Antibody variants against a bacterial thioredoxin domain-containing protein

A loop tryptophan, flanked by phenylalanine and proline, marks the site that this antibody Fv is designed to bind on a bacterial thioredoxin domain-containing protein.

Target sequence: MSLNIGDKIPEFELYNHDKSKHSDKDYLGQKTMFVFMPFPFSSVCDKEICELRDYQDSFFKEDTNTVLITVGASPTNRAWSEHYKINFPILSDFWPHGEVAKRFGCFHDAAGISLRYTYITNEENVITEIIKSDEIGVERDFSEYSESFGI

Starting design: VH: QVQLVESGGGVVRPGRSLRLSCAASGFTISDDLMNWVRQAPGKGLEWVAYIIVSTDYKYYRDSVKGRFTISRDDSKNTLYLQMNSLRTEDTAVYYCARTHFEEDEDDDTFTFTDVWGLGTTVTVSS VL: DIVMTQSPLSLSVTPGEPASISCRSSQSLLIPFVPSLIDWYLQKPGHSPQLLIYLNSNRASGVPDRFSGSGSGTEYTLKISRVEAEDVGVYYCMQQFHSPFTFGQGTKLEIK

A model of the two together, with the target as the first chain:
Amino acid sequence: MSLNIGDKIPEFELYNHDKSKHSDKDYLGQKTMFVFMPFPFSSVCDKEICELRDYQDSFFKEDTNTVLITVGASPTNRAWSEHYKINFPILSDFWPHGEVAKRFGCFHDAAGISLRYTYITNEENVITEIIKSDEIGVERDFSEYSESFGI
Amino acid sequence: QVQLVESGGGVVRPGRSLRLSCAASGFTISDDLMNWVRQAPGKGLEWVAYIIVSTDYKYYRDSVKGRFTISRDDSKNTLYLQMNSLRTEDTAVYYCARTHFEEDEDDDTFTFTDVWGLGTTVTVSS
Amino acid sequence: DIVMTQSPLSLSVTPGEPASISCRSSQSLLIPFVPSLIDWYLQKPGHSPQLLIYLNSNRASGVPDRFSGSGSGTEYTLKISRVEAEDVGVYYCMQQFHSPFTFGQGTKLEIK
Repeated sequence: MSLNIGDKIPEFELYNHDKSKHSDKDYLGQKTMFVFMPFPFSSVCDKEICELRDYQDSFFKEDTNTVLITVGASPTNRAWSEHYKINFPILSDFWPHGEVAKRFGCFHDAAGISLRYTYITNEENVITEIIKSDEIGVERDFSEYSESFGI
Repeated sequence: QVQLVESGGGVVRPGRSLRLSCAASGFTISDDLMNWVRQAPGKGLEWVAYIIVSTDYKYYRDSVKGRFTISRDDSKNTLYLQMNSLRTEDTAVYYCARTHFEEDEDDDTFTFTDVWGLGTTVTVSS
Repeated sequence: DIVMTQSPLSLSVTPGEPASISCRSSQSLLIPFVPSLIDWYLQKPGHSPQLLIYLNSNRASGVPDRFSGSGSGTEYTLKISRVEAEDVGVYYCMQQFHSPFTFGQGTKLEIK
């Protein structure tokens, strides 16, 4: 079943691009924006990660974390982060492949990648907003998320 | 020496239960994905279930879902498969297997099912 | 479920000659810049399965360099450059791209 507003995010444990382990429990006490993307180094994902980077200071002012999740393996995610100078976590849903995206309800089974969904949580890991895109080739406009955070 | 040893197999009638055990030595199962894989007589390999031990996340093939339960006891470093409502088509050798995930300092990614037990035989017959 | 189809199902090879086993998946296992989650195993007669190749093309520890894996999309191949008597057994491909994990039917390799 897919997640709804008011649900807690599922339990997970994923490697960040720096090989540290991150779990759902690491985000308790913080408002968090969980951004799912198909895979690193695609033209659309590259545009999105740059936009997300450029709007990051707005999210910091609201005391909100940004976390990116993709099916890329951690070394690929690190090369991606280094290329675009990213300073937020990029978690690897590479193996078991896409299992965290499946638990969130944003995995595209036929393509084997995450849909472009964003889950926003309060300090108790409870979902307060879900922003969906059903089109893998259509980028999200992260400037529109500022209305949700009052920016 | 890294090793997996299964036990608990036997001959049972349809509808009965068995519990398989898989004792691990030489590594701690808490960091791995642990699998049950079976092989019916004269047939190929069939994956049955896995557990991601660190999160207790479990996944089952459809034909055993609701009848089989994968679990572990971290203090005994042991994986279990509780098999309820057994059917004749569950007759097989059951293997446990470790899937290890790691990334080395040279940024190579490894995910590989490298440790297999010797298997334990389950026969379900009238 | 992803169906893995092996070809051939049986293979008889003269020692010293090459062998090739193919595995076709019912959907693509390729994502650009993401390693393909396909393994190859050998099950020797009377033994547990033994990992040969992981992530499409990587040899497991202790596997001779006469074994190689390759492929992309829906077509994957295990090659043995020079078959030896110890290579007898049943070969399986397995995908970990999508749960449930699935094996091919197996390819039995025999020596002429």

All structures and changes in binding here come from computation, not measurement. Binder residues carry H: or L: for the heavy or light chain, target residues have no prefix, and numbering is sequential along each chain. Each design is built on and compared with the reference, the best design so far.

1. For binding to the target, threonine in place of H:Tyr50 is predicted to be strongly detrimental. This CDR-H2 tyrosine hydrogen-bonds to Glu99. Threonine keeps a hydroxyl but probably lacks the reach, although the new complex is too uncertain to confirm this. The starting design remains the reference.

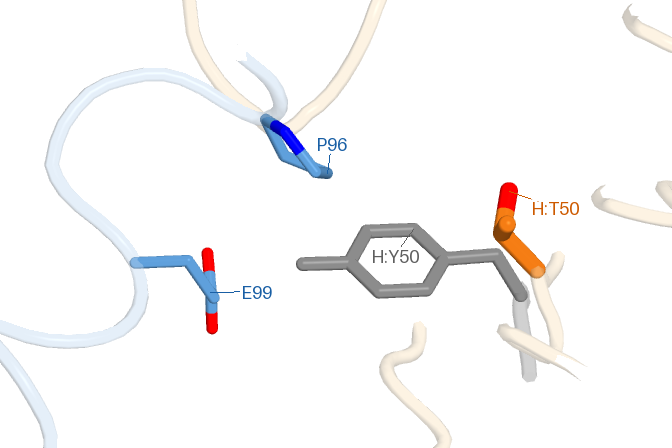
Threonine (orange) in place of H:Tyr50 (gray), with the target's Pro96 and Glu99 in blue. Dashes in these pictures mark polar contacts in a single prediction; the discussion ignores those that don't recur across predictions.

2. Methionine in place of H:Thr111, in CDR-H3, is predicted to reduce affinity. Threonine both lies against Trp95 and hydrogen-bonds to it, whereas methionine keeps only the packing. Light-chain contacts with Phe39 and Phe94 also drop out as others form, so the cost may extend beyond the missing hydroxyl.

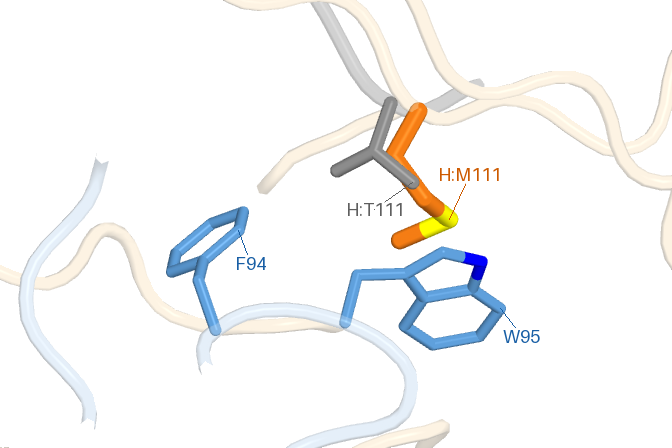
Methionine in place of H:Thr111, with Phe94 and Trp95.

3. The design with aspartate in place of H:Ser54 falls far short of the reference in predicted binding. This CDR-H2 serine hydrogen-bonds to Glu13. The variant cannot be placed reliably on the target, but repulsion between two carboxylates is a likely cause.

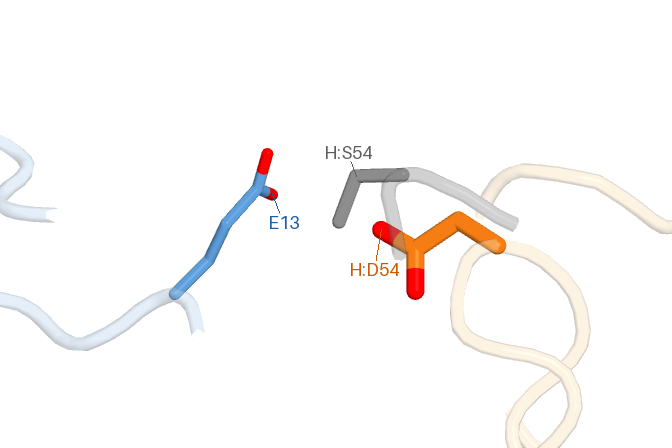
Aspartate in place of H:Ser54, with Glu13.

4. With glycine in place of L:Ser99, computed affinity decreases sharply. The serine, in CDR-L3, hydrogen-bonds to the target's Glu99. Glycine removes the hydroxyl and may loosen the loop, though no dependable model of the complex emerges.

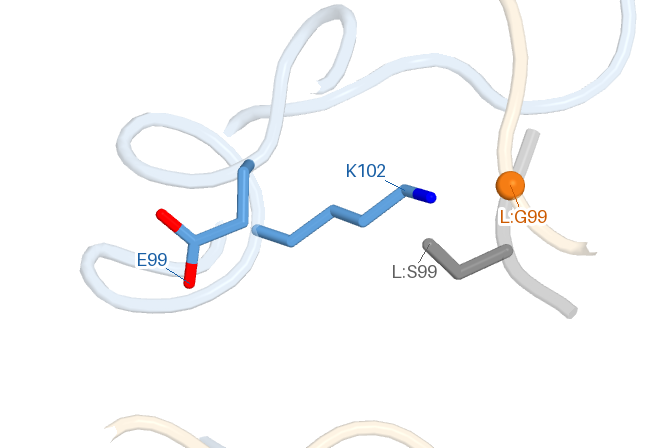
Glycine in place of L:Ser99, with Glu99 and Lys102.

5. For modelled binding, valine in place of H:Ile52 is neutral. Both branched side chains rest against Pro96, suggesting that this CDR-H2 contact can spare a carbon. The reference keeps isoleucine.

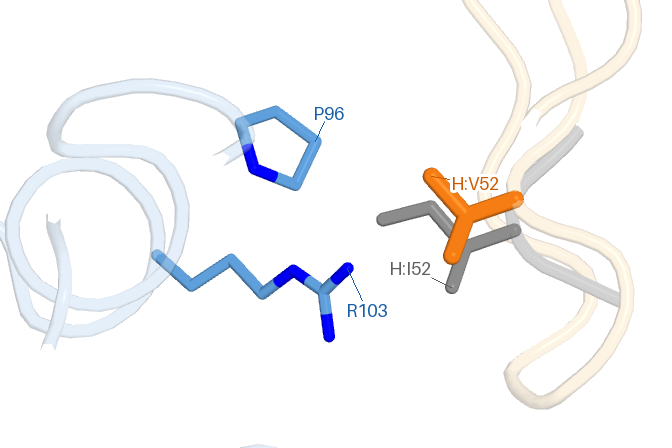
Valine in place of H:Ile52, with Pro96 and Arg103.

6. Aspartate in place of L:Pro35 is expected to weaken binding. Proline, in CDR-L1, lies against Phe94, while aspartate finds no lasting partner. Neighbouring contacts shift too, with L:Leu37 leaving Phe94. A charged group probably suits this aromatic surface poorly, and the loop may miss proline's rigidity.

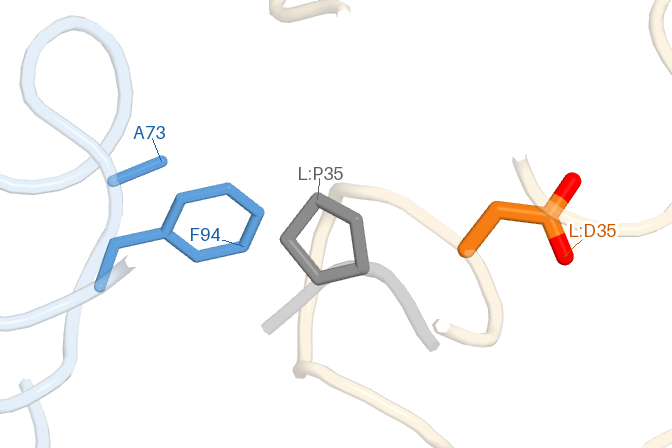
Aspartate in place of L:Pro35, with Ala73 and Phe94.

7. The design with lysine in place of L:Pro32 roughly matches the reference in predicted binding. Proline's packing against Phe39 gives way to glancing contact with Phe39 and Pro40. This CDR-L1 position appears tolerant, but the swap is not kept.

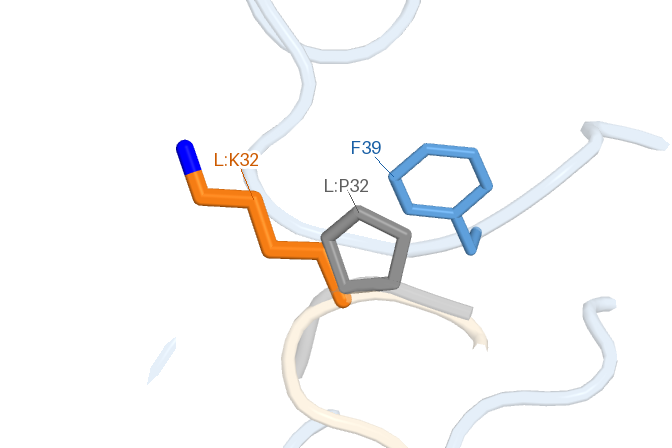
Lysine in place of L:Pro32, with Phe39.

8. With threonine in place of H:Asp107, predicted affinity increases. Aspartate forms salt bridges with Lys19 and Arg78 and touches Pro75, yet threonine makes no persistent contact. The benefit may come from a rearranged CDR-H3: H:Phe110 settles against Ala73 and Pro75, and H:Phe112 against Trp95, while H:Thr111 leaves Trp95 and H:Phe101 leaves Tyr15. This design becomes the reference.

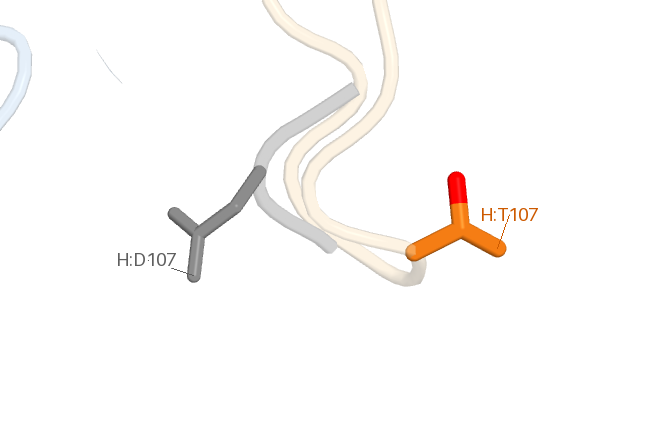
Threonine in place of H:Asp107, with the previous binder superimposed on the new pose.

9. Tryptophan in place of H:Phe112 is neutral for computed binding. Either ring meets Trp95 from CDR-H3, and the larger one finds no additional partner. Phenylalanine stays.

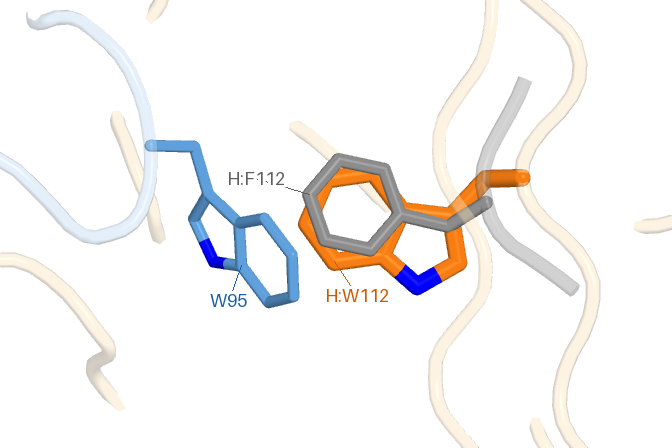
Tryptophan in place of H:Phe112, with Trp95.

10. Tyrosine in place of H:Glu105 is predicted to lower affinity. This CDR-H3 glutamate lies along Lys19, whereas tyrosine only grazes Lys19 and Arg78. Some earlier contacts return, but the salt bridge from H:Asp31 to Lys21 goes, as does some aromatic packing on Phe94 and Ala73. An acidic side chain plausibly suits this basic patch better.

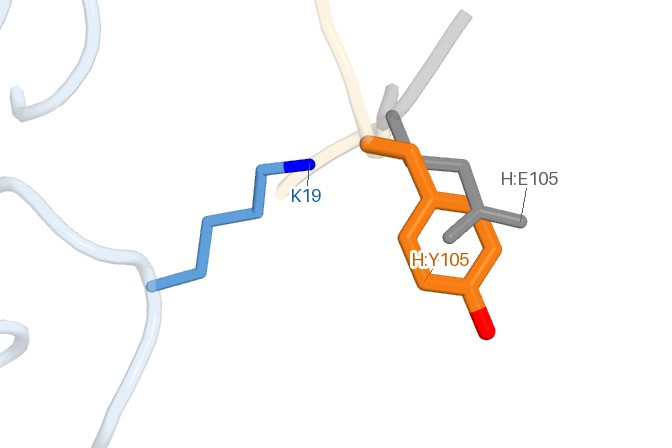
Tyrosine in place of H:Glu105, with Lys19.

11. The design with tyrosine in place of L:Phe101 outperforms the reference in predicted binding. Phenylalanine has no stable target contact from this CDR-L3 position, and tyrosine merely brushes Pro96, so the effect may be indirect. H:Thr55 gains a hydrogen bond to Arg103, H:Ile52 reaches Glu99 and L:Phe97 moves from His97 to Ala111, while H:Glu103 loses a hydrogen bond to Ser74. The swap is carried forward.

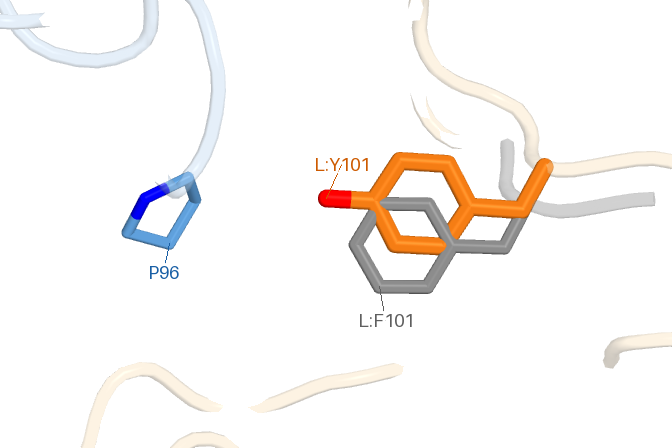
Tyrosine in place of L:Phe101, with Pro96.

12. Phenylalanine in place of L:Leu37 is expected to reduce affinity greatly. Leucine, in CDR-L1, sits against Phe94 and His97, and phenylalanine keeps both and adds Trp95. These contacts do not explain the loss, though the rigid ring may crowd the centre of the site.

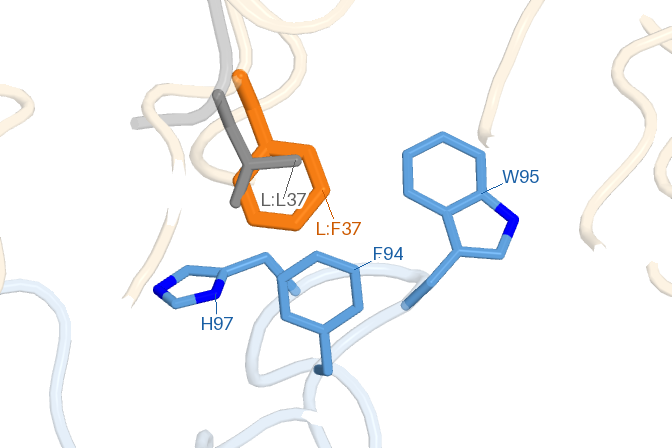
Phenylalanine in place of L:Leu37, with Phe94, Trp95 and His97.

13. With asparagine in place of L:His98, modelled affinity rises. In the reference, this CDR-L3 histidine leans on Phe107 and Asp109. Asparagine instead hydrogen-bonds to Lys102 and Asp109, a pair suited to an amide that can both accept and donate. This apparently outweighs losses elsewhere, including hydrogen bonds from L:Gln27 to the Asp109 backbone and from L:Ser99 to Glu99. The swap joins the reference.

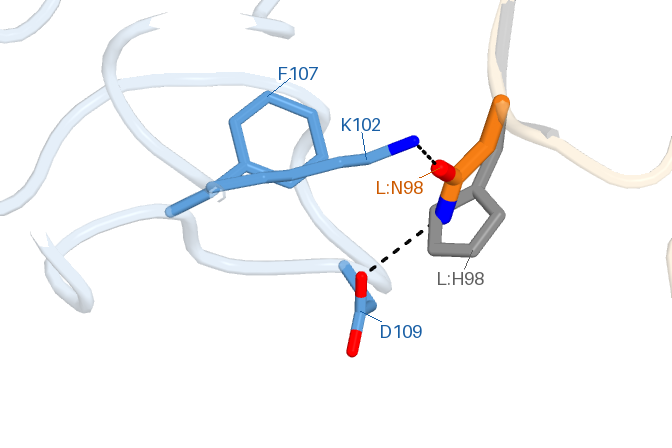
Asparagine in place of L:His98, with Lys102, Phe107 and Asp109.

14. For binding to the target, valine in place of L:Ser28 is predicted to be neutral. Serine has no regular partner and valine only skims Ala110, as befits a CDR-L1 position at the edge of the interface. Serine is retained.

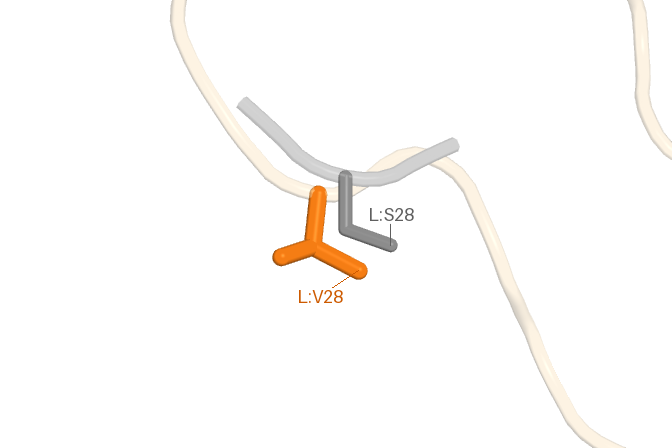
Valine in place of L:Ser28.

15. Valine in place of H:Thr55, in CDR-H2, is predicted to preserve affinity. Similar in shape but lacking a hydroxyl, valine keeps the Phe12 contact, adds Glu11 and gives up the hydrogen bond to Arg103. That bond seems dispensable, or is offset by gains such as a salt bridge from H:Glu103 to Lys19. The reference is unchanged.

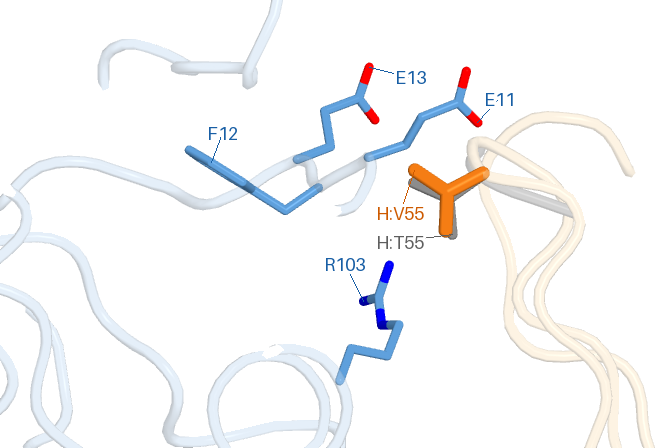
Valine in place of H:Thr55, with Glu11, Phe12, Glu13 and Arg103.

The best design overall is design 13, which combines H:Thr107, L:Tyr101 and L:Asn98. It is predicted to bind far better than the starting design, and its interface is modelled with confidence.

Final design: VH: QVQLVESGGGVVRPGRSLRLSCAASGFTISDDLMNWVRQAPGKGLEWVAYIIVSTDYKYYRDSVKGRFTISRDDSKNTLYLQMNSLRTEDTAVYYCARTHFEEDEDTDTFTFTDVWGLGTTVTVSS VL: DIVMTQSPLSLSVTPGEPASISCRSSQSLLIPFVPSLIDWYLQKPGHSPQLLIYLNSNRASGVPDRFSGSGSGTEYTLKISRVEAEDVGVYYCMQQFNSPYTFGQGTKLEIK

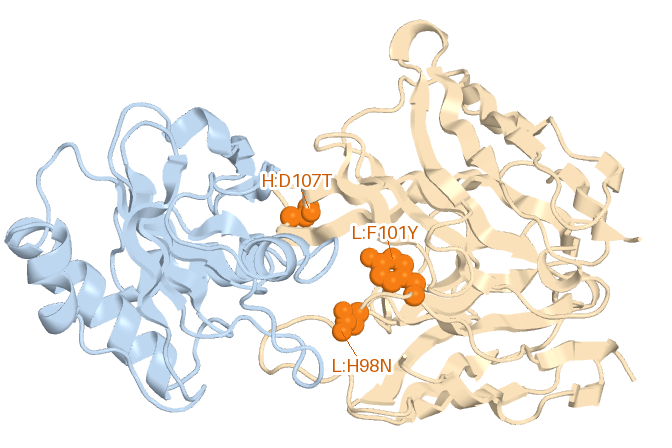
The final complex, with the target in pale blue, the binder in pale orange and the side chains that differ from the start as orange spheres.

The predictions favor a binder that surrounds Phe94, Trp95 and Pro96 with nonpolar side chains: aromatics at H:101 and H:112, and aliphatic residues at H:33, H:52, L:34, L:35, L:37 and L:55. H:Phe110 extends this cover to Ala73 and Pro75, and L:Ile31 and L:Phe33 extend it to Phe39. Modest size changes are tolerated at H:52 and H:112, but phenylalanine at L:37 and aspartate at L:35 are disfavored.

Around that core, they favor hydrogen-bonding partners for the target's charged residues: tyrosine at H:50 for Glu99, asparagine at L:98 for Lys102 and Asp109, and serine at L:99 for Glu99 or Lys102. Swaps to avoid include shortening H:Tyr50, removing the side chain of L:Ser99 and placing an acid at H:54 beside Glu13. Near Lys19 and Arg78, glutamate is preferred to tyrosine at H:105, yet threonine is preferred to aspartate at H:107, which suggests that a salt bridge can be worth less than the packing of the loop as a whole.